The target is an NADH dehydrogenase from the sedge subfamily Cyperoideae, possibly just one domain of the protein.

Target sequence: MAWRGNLSKGIKELRFLFCQTSPASSQTRDFVIKNYADLKTKNPKLPILIRECSGVEPQIWARYDMGVERCVRLDGLTAEQINAKLEEMAKAG

Its site combines a helical face (Arg29, Val32, Ile33, Tyr36, Ala37, Lys40), a loop (Pro44 to Pro47) and strand residues (Phe18, Ile48 to Glu52).

The binder is a 113-residue nanobody with three binding loops, CDR1 to CDR3, numbered sequentially along the chain.

Starting sequence: DVQLVESGGGLVQPGGSLRLSCAASESIASDIAMAWYRQGPGEQRELVAVILGSSLAWYADSVKGRFTISRDNAKNMVYLLMSNLRPEDTAVYYCNRDDAEPWGQGTQVTVSS

Backbone model:
Amino acid sequence: MAWRGNLSKGIKELRFLFCQTSPASSQTRDFVIKNYADLKTKNPKLPILIRECSGVEPQIWARYDMGVERCVRLDGLTAEQINAKLEEMAKAG
Amino acid sequence: DVQLVESGGGLVQPGGSLRLSCAASESIASDIAMAWYRQGPGEQRELVAVILGSSLAWYADSVKGRFTISRDNAKNMVYLLMSNLRPEDTAVYYCNRDDAEPWGQGTQVTVSS
């Protein structure tokens, strides 16, 4: 909860990739729908990009300082577990 | 900077429909979320709807089932289809890149008998 306001301190750009229709991306779509407004409101200058690609496995990318990027695959995770992964990514920066 | 111009507002009776349009001065990448906000008389600006990518949308509880957000990236347009309008929907409506400055002048929607 408190960690969401600090996303933009370490992360310079956040990207969600998922399939528009596949069941494998269902939890990621649900997470994005329910949480985008809160994440963006708490981090208004942080780019949060939503990339829909047919057949892509769901994943989050974070870009940090010095062009360092990290990818977390979301396949098989619940929306609650996806939230936990995002918290880990926020703390890694 | 991208400029956003809202249009399509007007006076409408309760139960009526309107389609608001938001024209962008230049292309906005499809992975940037776009949103509609509104500000009623004496109220703070509130988020109404967000289009996430091509088809995923979030709606405030007060408008769920009545409003539909959409975008046409080829035309640099974002739309808000409002149906079953109520007096409490009366507000100036703004289009934005989800809480980013600057704000346009908005378009007035007035729902009154």
């Amino acid at each position: 909860m408190a960690w969401r306001g600090n996303l933009s301190k370490g992360i310079k750009e956040l990207r969600f990739l998922f399939c528009q229709t596949s069941p494998a991306s269902s939890q990621t779509r649900d997470f994005v729908i329910k949480n985008y407004a809160d994440l963006k409101t708490k981090n208004p200058k942080l780019p949060i990009l939503i990339r829909e690609c047919s057949g892509v496995e769901p994943q989050i990318w974070a870009r940090y300082d010095m062009g360092v990027e990290r990818c977390v695959r979301l396949d098989g995770l619940t929306a609650e577990q996806i939230n936990a992964k995002l918290e880990e990514m926020a703390k890694a920066g | 900077d991208v400029q956003l111009v809202e249009s399509g507002g007007g006076l409408v009776q309760p139960g009526g429909s309107l389609r608001l349009s938001c024209a962008a001065s230049e292309s906005i990448a499809s992975d940037i979320a776009m949103a509609w906000y509104r500000q009623g008389p004496g109220e703070q600006r509130e988020l109404v709807a967000v289009i996430l990518g091509s088809s995923l949308a979030w709606y405030a509880d007060s408008v769920k089932g009545r409003f539909t957000i959409s975008r046409d990236n080829a035309k640099n347009m974002v739309y808000l289809l409002m149906s079953n309008l109520r007096p409490e929907d009366t507000a100036v409506y703004y289009c934005n890149r989800d809480d980013a400055e600057p704000w346009g002048q908005g378009t007035q929607v007035t729902v009154s008998s």

Nothing here has been made or tested; all structures and binding effects are computed. Each variant edits the baseline, the best design so far.

## Variant 1

Q: True or false: Asp31Asn, Leu52His and Ser55Asn would boost the binder's affinity.

A: False; predicted affinity falls sharply, and no reliable pose emerges. In the baseline, CDR1's Asp31 forms a salt bridge with target Arg51, while CDR2's Leu52 nestles against target Val32, Tyr36 and Ile50. Ser55 only grazes the target. Losing the charge or making the hydrophobic contact polar could each be costly.

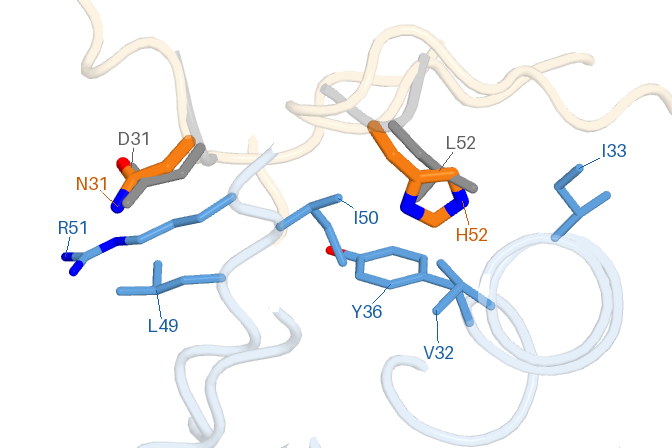
Asp31Asn and Leu52His overlaid on the earlier pose near target Tyr36, Ile50 and Arg51, with old side chains gray, new ones orange and target residues blue. Dashes in these pictures mark polar contacts in a single prediction; the description keeps to bonds found in a majority of the models.

## Variant 2

Q: Are Ile32Leu, Leu52Pro and Leu56Val an upgrade for binding?

A: No, they are a large predicted downgrade, with no dependable placement. Binder Ile32 is peripheral, but Leu56 in CDR2 rests on target Phe18, Arg29 and Ile33. Shortening both leucines may underfill this surface, and proline may distort the loop.

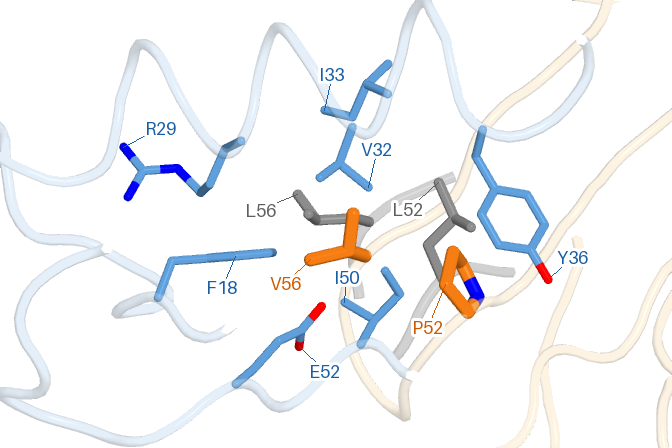
Leu56Val and Leu52Pro near target Phe18, Val32, Ile33 and Tyr36.

## Variant 3

Q: How does Asp98Lys alter recognition of the target?

A: Predicted recognition worsens greatly, and the pose becomes uncertain. Asp98 in CDR3 lies against target Lys40, so reversing its charge probably replaces attraction with repulsion.

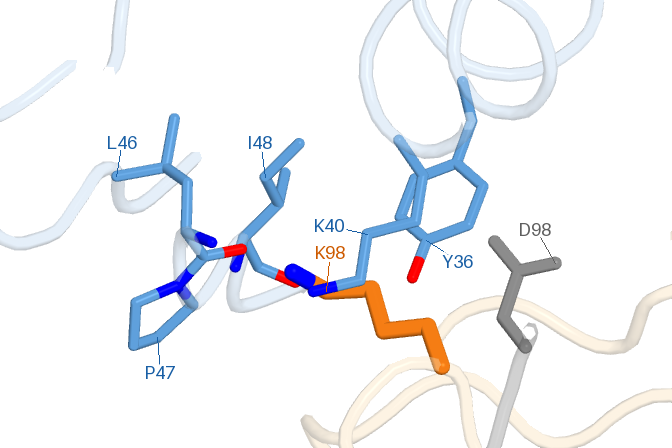
Asp98Lys overlaid on the earlier pose near target Tyr36 and Lys40.

## Variant 4

Q: If the baseline acquires Ala33Pro, which way does binding move?

A: Upward, by prediction, and the edit joins the baseline. Both residues at this CDR1 position lean on target Tyr36, so no new partner explains the gain. Proline may offer more nonpolar surface or steady the backbone.

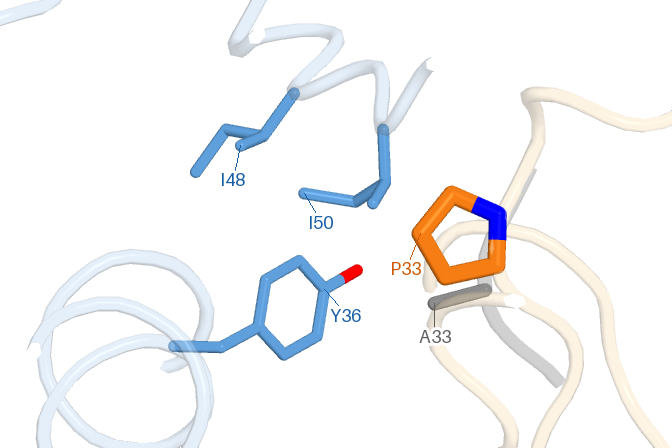
Ala33Pro beside target Tyr36, Ile48 and Ile50.

## Variant 5

Q: True or false: Ala100Leu would raise affinity.

A: False; predicted affinity stays level, and the edit is not kept. Neither side chain makes lasting contact with the target from this CDR3 position.

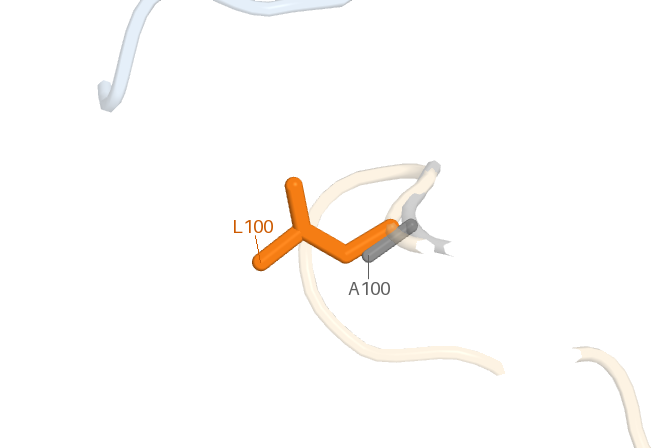
Ala100Leu, with no target residue near enough to draw.

## Variant 6

Q: Is Ser54Thr an upgrade over the baseline?

A: No, it is a predicted sideways move and is set aside. Threonine keeps a hydroxyl and preserves this CDR2 position's hydrogen bonding to target Glu52. It also bonds to target Gln20, without evident benefit.

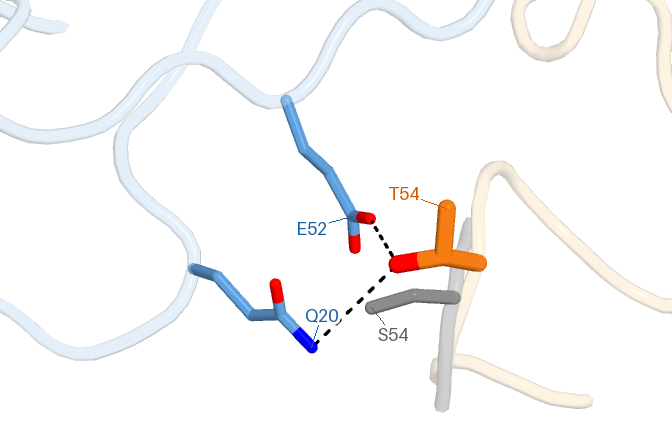
Ser54Thr beside target Gln20 and Glu52.

## Variant 7

Q: What do Ser54Thr, Asp99Gly and Ala100Leu together do to recognition?

A: Predicted recognition improves, and all three enter the baseline. Binder Leu100 now lies against target Lys45 and Pro47, and binder Pro33 reaches target Ile48. Thr54 still bonds to target Glu52, while Gly99, like the aspartate before it, only brushes target Lys40 and Pro44.

Glycine may let CDR3 bend so that the leucine can land. The other two edits are neutral alone, but Asp99Gly is not isolated, so the credit belongs to the combination.

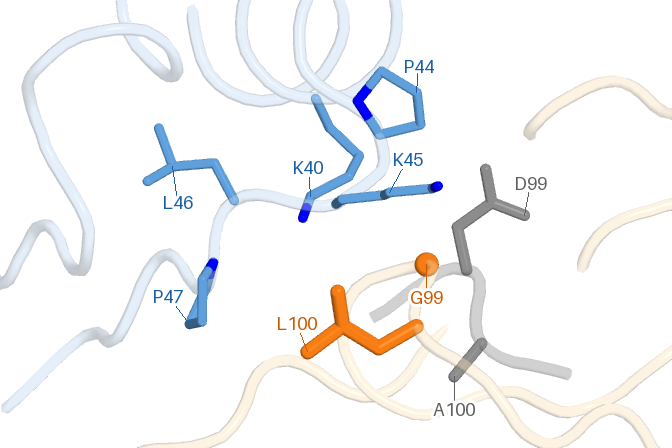
Ala100Leu and Asp99Gly near target Lys40, Pro44, Lys45 and Pro47.

## Variant 8

Q: Suppose the baseline takes on Ser55Gly: where does binding go?

A: Steeply downward, in the prediction. Ser55 merely skims target Glu52, yet the change spreads: binder Leu52 leaves target Val32 and Tyr36 for Ile33, and binder Pro33 loses target Ile48. Glycine here may loosen CDR2, suggesting that a residue can matter for loop shape while making little contact.

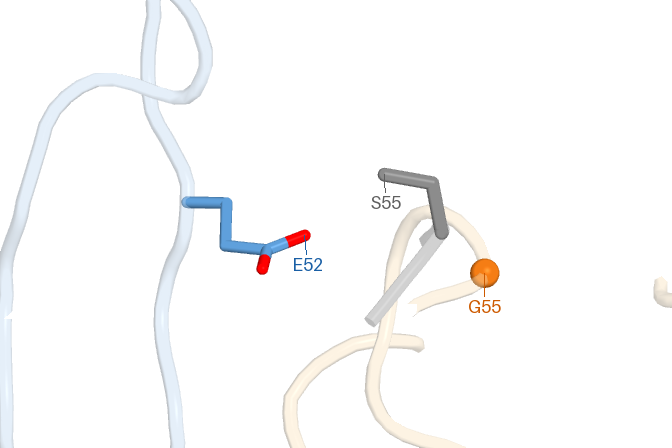
Ser55Gly beside target Glu52.

## Variant 9

Q: True or false: Ser55Arg, Asp98Trp and Leu100Gly would strengthen binding.

A: False; predicted affinity drops heavily. In this baseline, Asp98 forms a salt bridge with target Lys40 and hydrogen bonds to target Tyr36 and the Ile48 backbone. Tryptophan trades that network for packing on target Tyr36 and Ala37. Gly100 gives up the target's loop, and Arg55 makes only glancing contact. Any of these edits may contribute.

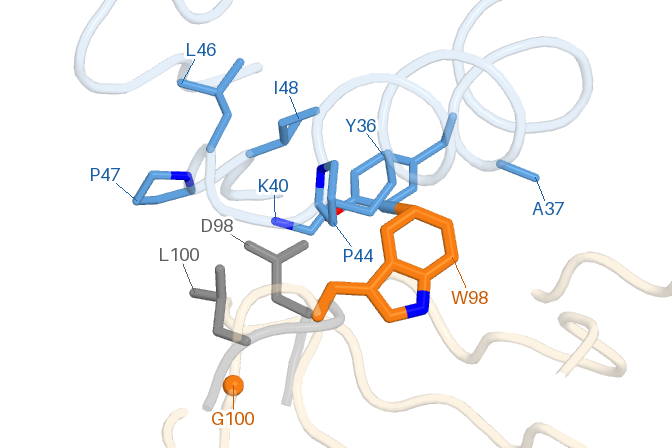
Asp98Trp and Leu100Gly near target Tyr36, Ala37, Lys40 and Pro47.

## Variant 10

Q: Do Leu56Ile, Trp58Phe and Leu100Met upgrade the baseline?

A: No, the predicted move is sideways, and none is retained. Binder Ile56 keeps leucine's partners and adds target Val32. Phe58 in CDR2 covers target Ala37 as tryptophan does, and Met100 holds target Pro47 but loses Lys45. Keeping sizeable hydrophobic side chains seems to preserve the fit.

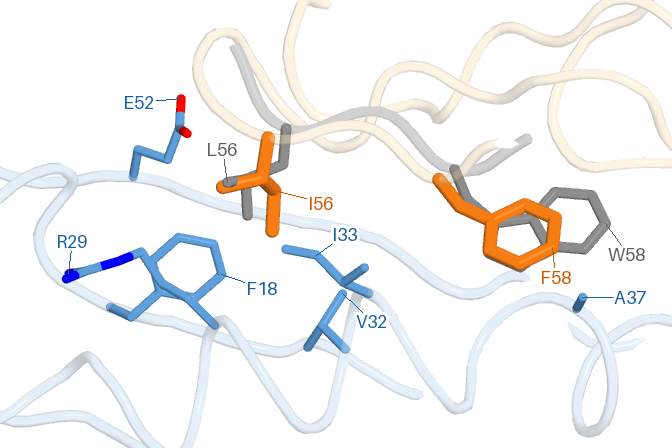
Leu56Ile and Trp58Phe near target Phe18, Val32, Ile33 and Ala37.

## Variant 11

Q: How do Pro33Ala, Leu52Gly and Leu56Glu change recognition?

A: Recognition is predicted to be far worse, with no trustworthy pose. The set undoes the helpful proline, removes the binder's side chain at 52 and puts a charge where Leu56 meets target Phe18 and Ile33. Lost hydrophobic packing is a plausible cause.

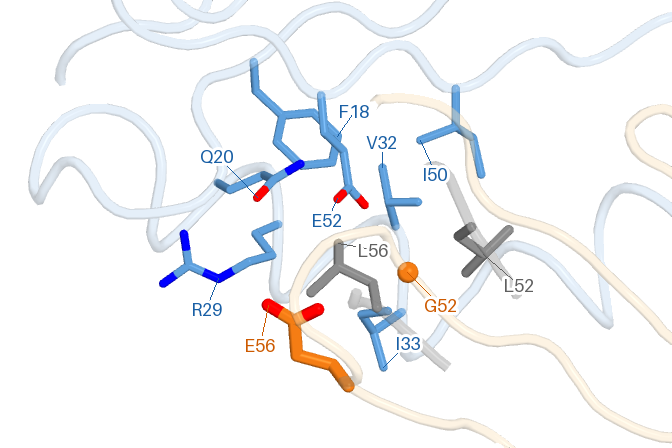
Leu56Glu and Leu52Gly near target Phe18, Val32, Ile33 and Ile50.

## Variant 12

Q: With Pro33Val, Thr54Gly and Ala57Gln, which way would binding shift?

A: Probably nowhere; the prediction is flat and the baseline stands. Binder Val33 keeps target Tyr36 and exchanges Ile48 for Ile50, while Gln57, like alanine, hardly reaches target Ile33. Gly54 loses the hydrogen bonds to target Glu52, so these appear dispensable, unless another edit compensates.

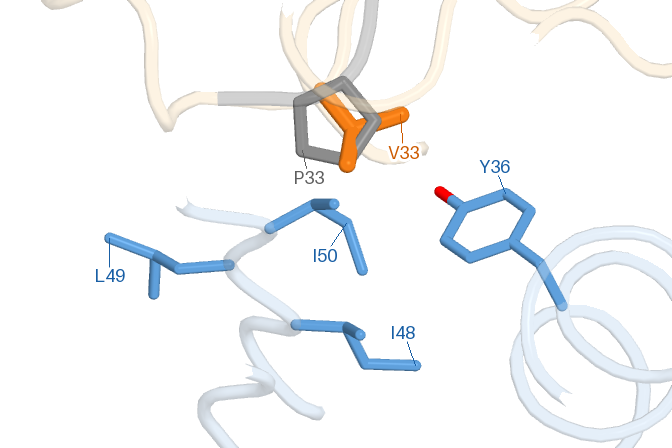
Pro33Val beside target Tyr36, Ile48 and Ile50.

## Variant 13

Q: True or false: Ser55Thr would increase affinity.

A: False; computed affinity holds steady, and serine stays. Both residues just brush target Glu52. Unlike glycine, threonine may preserve the loop's shape.

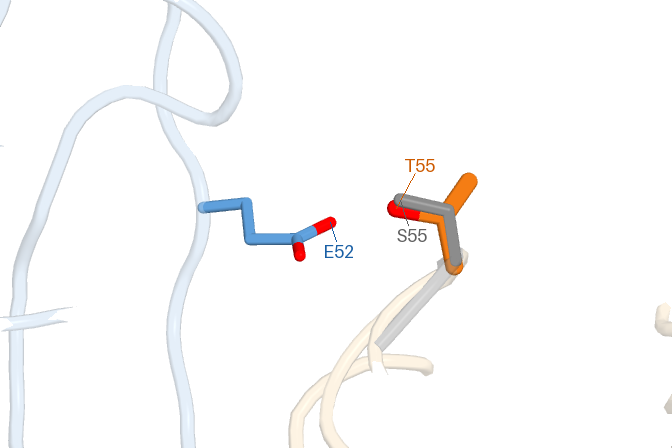
Ser55Thr beside target Glu52.

## Variant 14

Q: Is Thr54Ser an upgrade for binding?

A: No, it is predicted to be an even trade, so threonine remains. Serine maintains the bonding to target Glu52 and adds a hydrogen bond to target Gln20. Threonine therefore seems unnecessary for variant 7's gain.

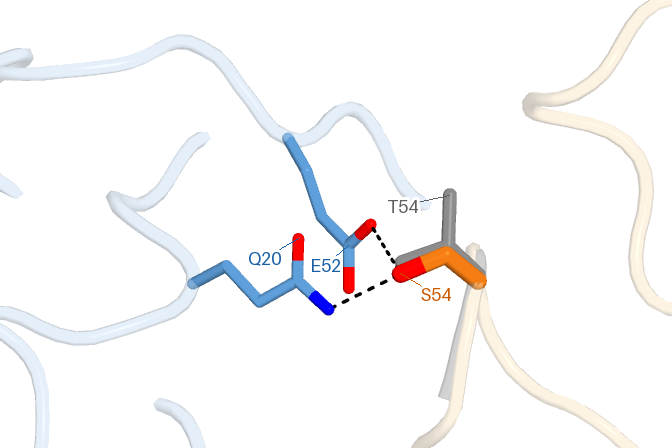
Thr54Ser beside target Gln20 and Glu52.

## Variant 15

Q: How is recognition affected by Leu52Glu, Gly53Pro and Leu100His?

A: Predicted recognition deteriorates badly, leaving no credible pose. Glutamate brings charge to the hydrophobic patch of target Val32, Tyr36 and Ile50. Proline may strain CDR2, and histidine may suit target Pro47 less than leucine does. Their separate effects are unknown.

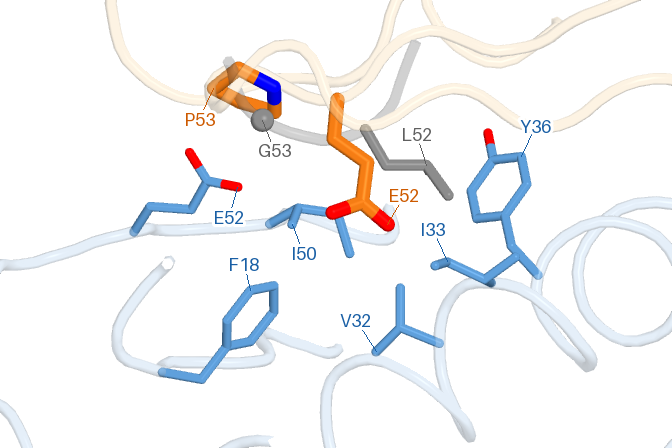
Leu52Glu and Gly53Pro overlaid on the earlier pose near target Val32, Tyr36, Ile50 and Glu52.

## Variant 16

Q: If the baseline receives Asp31Ile, Leu52Ala and Gly53Tyr, where would binding head?

A: Far downward, most likely, according to the prediction. Binder Ile31 loses both the salt bridge to target Arg51 and the backbone hydrogen bond to target Ile50. Ala52 and Tyr53 find no stable partners, and Thr54 releases target Glu52. CDR1 and CDR2 both suffer, so no single edit can be blamed.

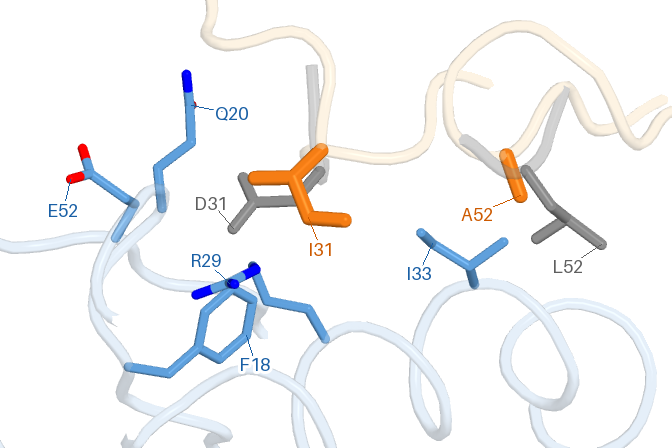
Asp31Ile and Leu52Ala, with the old binder overlaid on the new pose, near target Phe18, Arg29 and Ile33.

## Variant 17

Q: True or false: Asp31Gly, Leu56Thr and Asp98Ile would improve affinity.

A: False; modelled affinity declines greatly. Binder Gly31 keeps the backbone bond to target Ile50 but cannot pair with Arg51. Thr56 abandons target Phe18 and Ile33 and bonds to Glu52. Ile98 settles on target Tyr36 and Ala37, losing aspartate's polar network. The new contacts apparently cannot replace the salt bridges and packing.

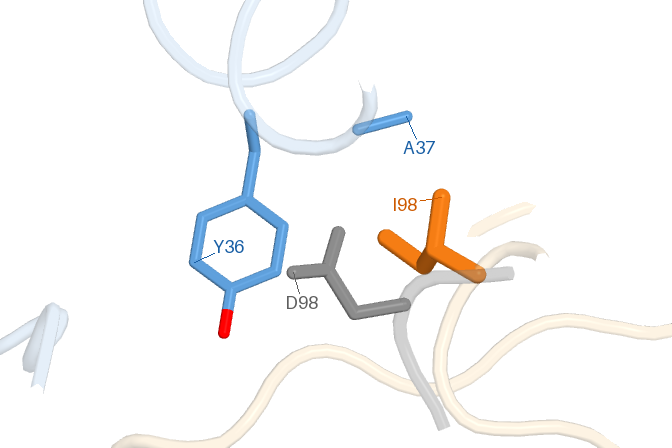
Asp98Ile, with the old binder overlaid on the new pose, near target Tyr36 and Ala37.

## Variant 18

Q: Are Ala29Ser, Trp58Gln and Glu101Asp an upgrade?

A: No, they are a predicted downgrade. Binder positions 29 and 101 have no lasting target contact before or after. Gln58 replaces the ring's packing on target Ala37 with hydrogen bonds to the backbone of target Ile33 and Ala37, perhaps a poor exchange.

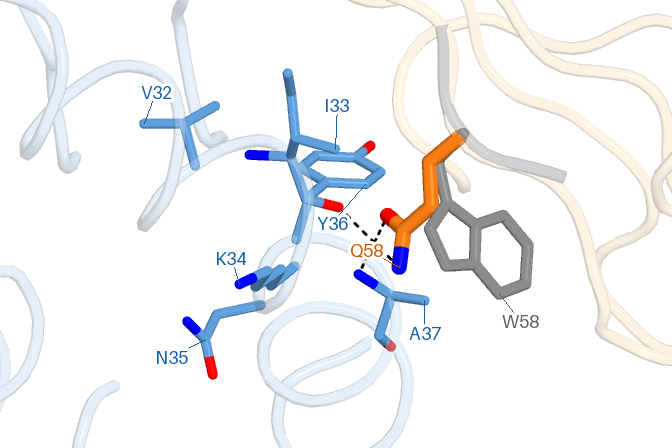
Trp58Gln near target Ile33, Tyr36 and Ala37.

## Variant 19

Q: How do Ala29Ser, Trp58Glu and Glu101Asp alter recognition?

A: Predicted recognition worsens. Binder Glu58 rests on target Ile33 instead of Ala37, while positions 29 and 101 again stay clear. Together with the tolerated phenylalanine, this suggests that 58 prefers an aromatic ring, although the two edits shared with variant 18 could also be responsible.

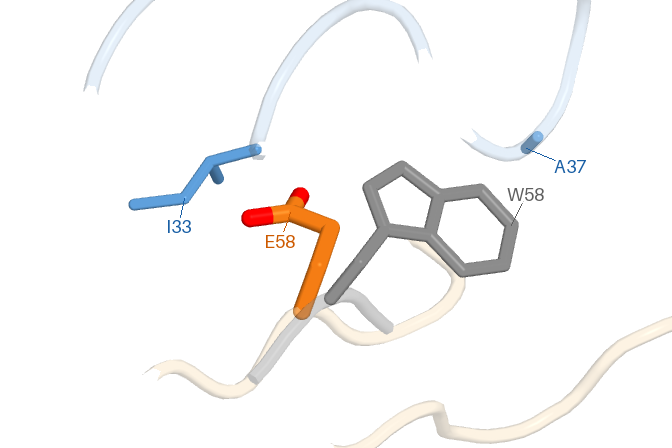
Trp58Glu beside target Ile33 and Ala37.

## What this target wants

The best design is variant 7, carrying Ala33Pro, Ser54Thr, Asp99Gly and Ala100Leu. It is predicted to bind far better than the start, with a confidently modelled interface.

Final sequence: DVQLVESGGGLVQPGGSLRLSCAASESIASDIPMAWYRQGPGEQRELVAVILGTSLAWYADSVKGRFTISRDNAKNMVYLLMSNLRPEDTAVYYCNRDGLEPWGQGTQVTVSS

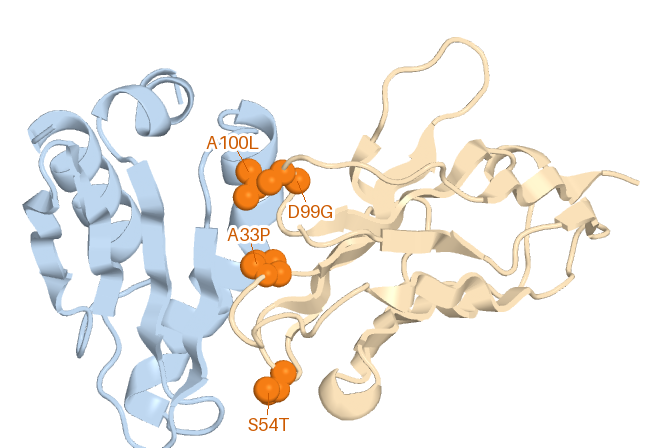
The final complex, with the target pale blue, the binder pale orange and side chains that differ from the start as orange spheres.

The predictions favor a hydrophobic center on the binder. Leu52 and a leucine or isoleucine at 56 cover the patch between the target's helix and strands. Proline at 33, or possibly valine, meets target Tyr36 alongside binder Val50. An aromatic at 58 joins framework Leu47 on target Ala37.

Around that center, they favor binder Asp31 facing target Arg51 and binder Asp98 facing target Lys40. With glycine at 99, leucine or methionine at 100 reaches target Pro47. Serine and threonine serve equally at 54 and 55.

The clearest things to avoid are lysine at 98 and glycine at 55, each predicted to be very harmful alone. On the evidence of combined edits, the predictions also discourage removing either interface aspartate or placing small, polar or charged side chains at 52 and 56, and they lean against polar replacements for the ring at 58.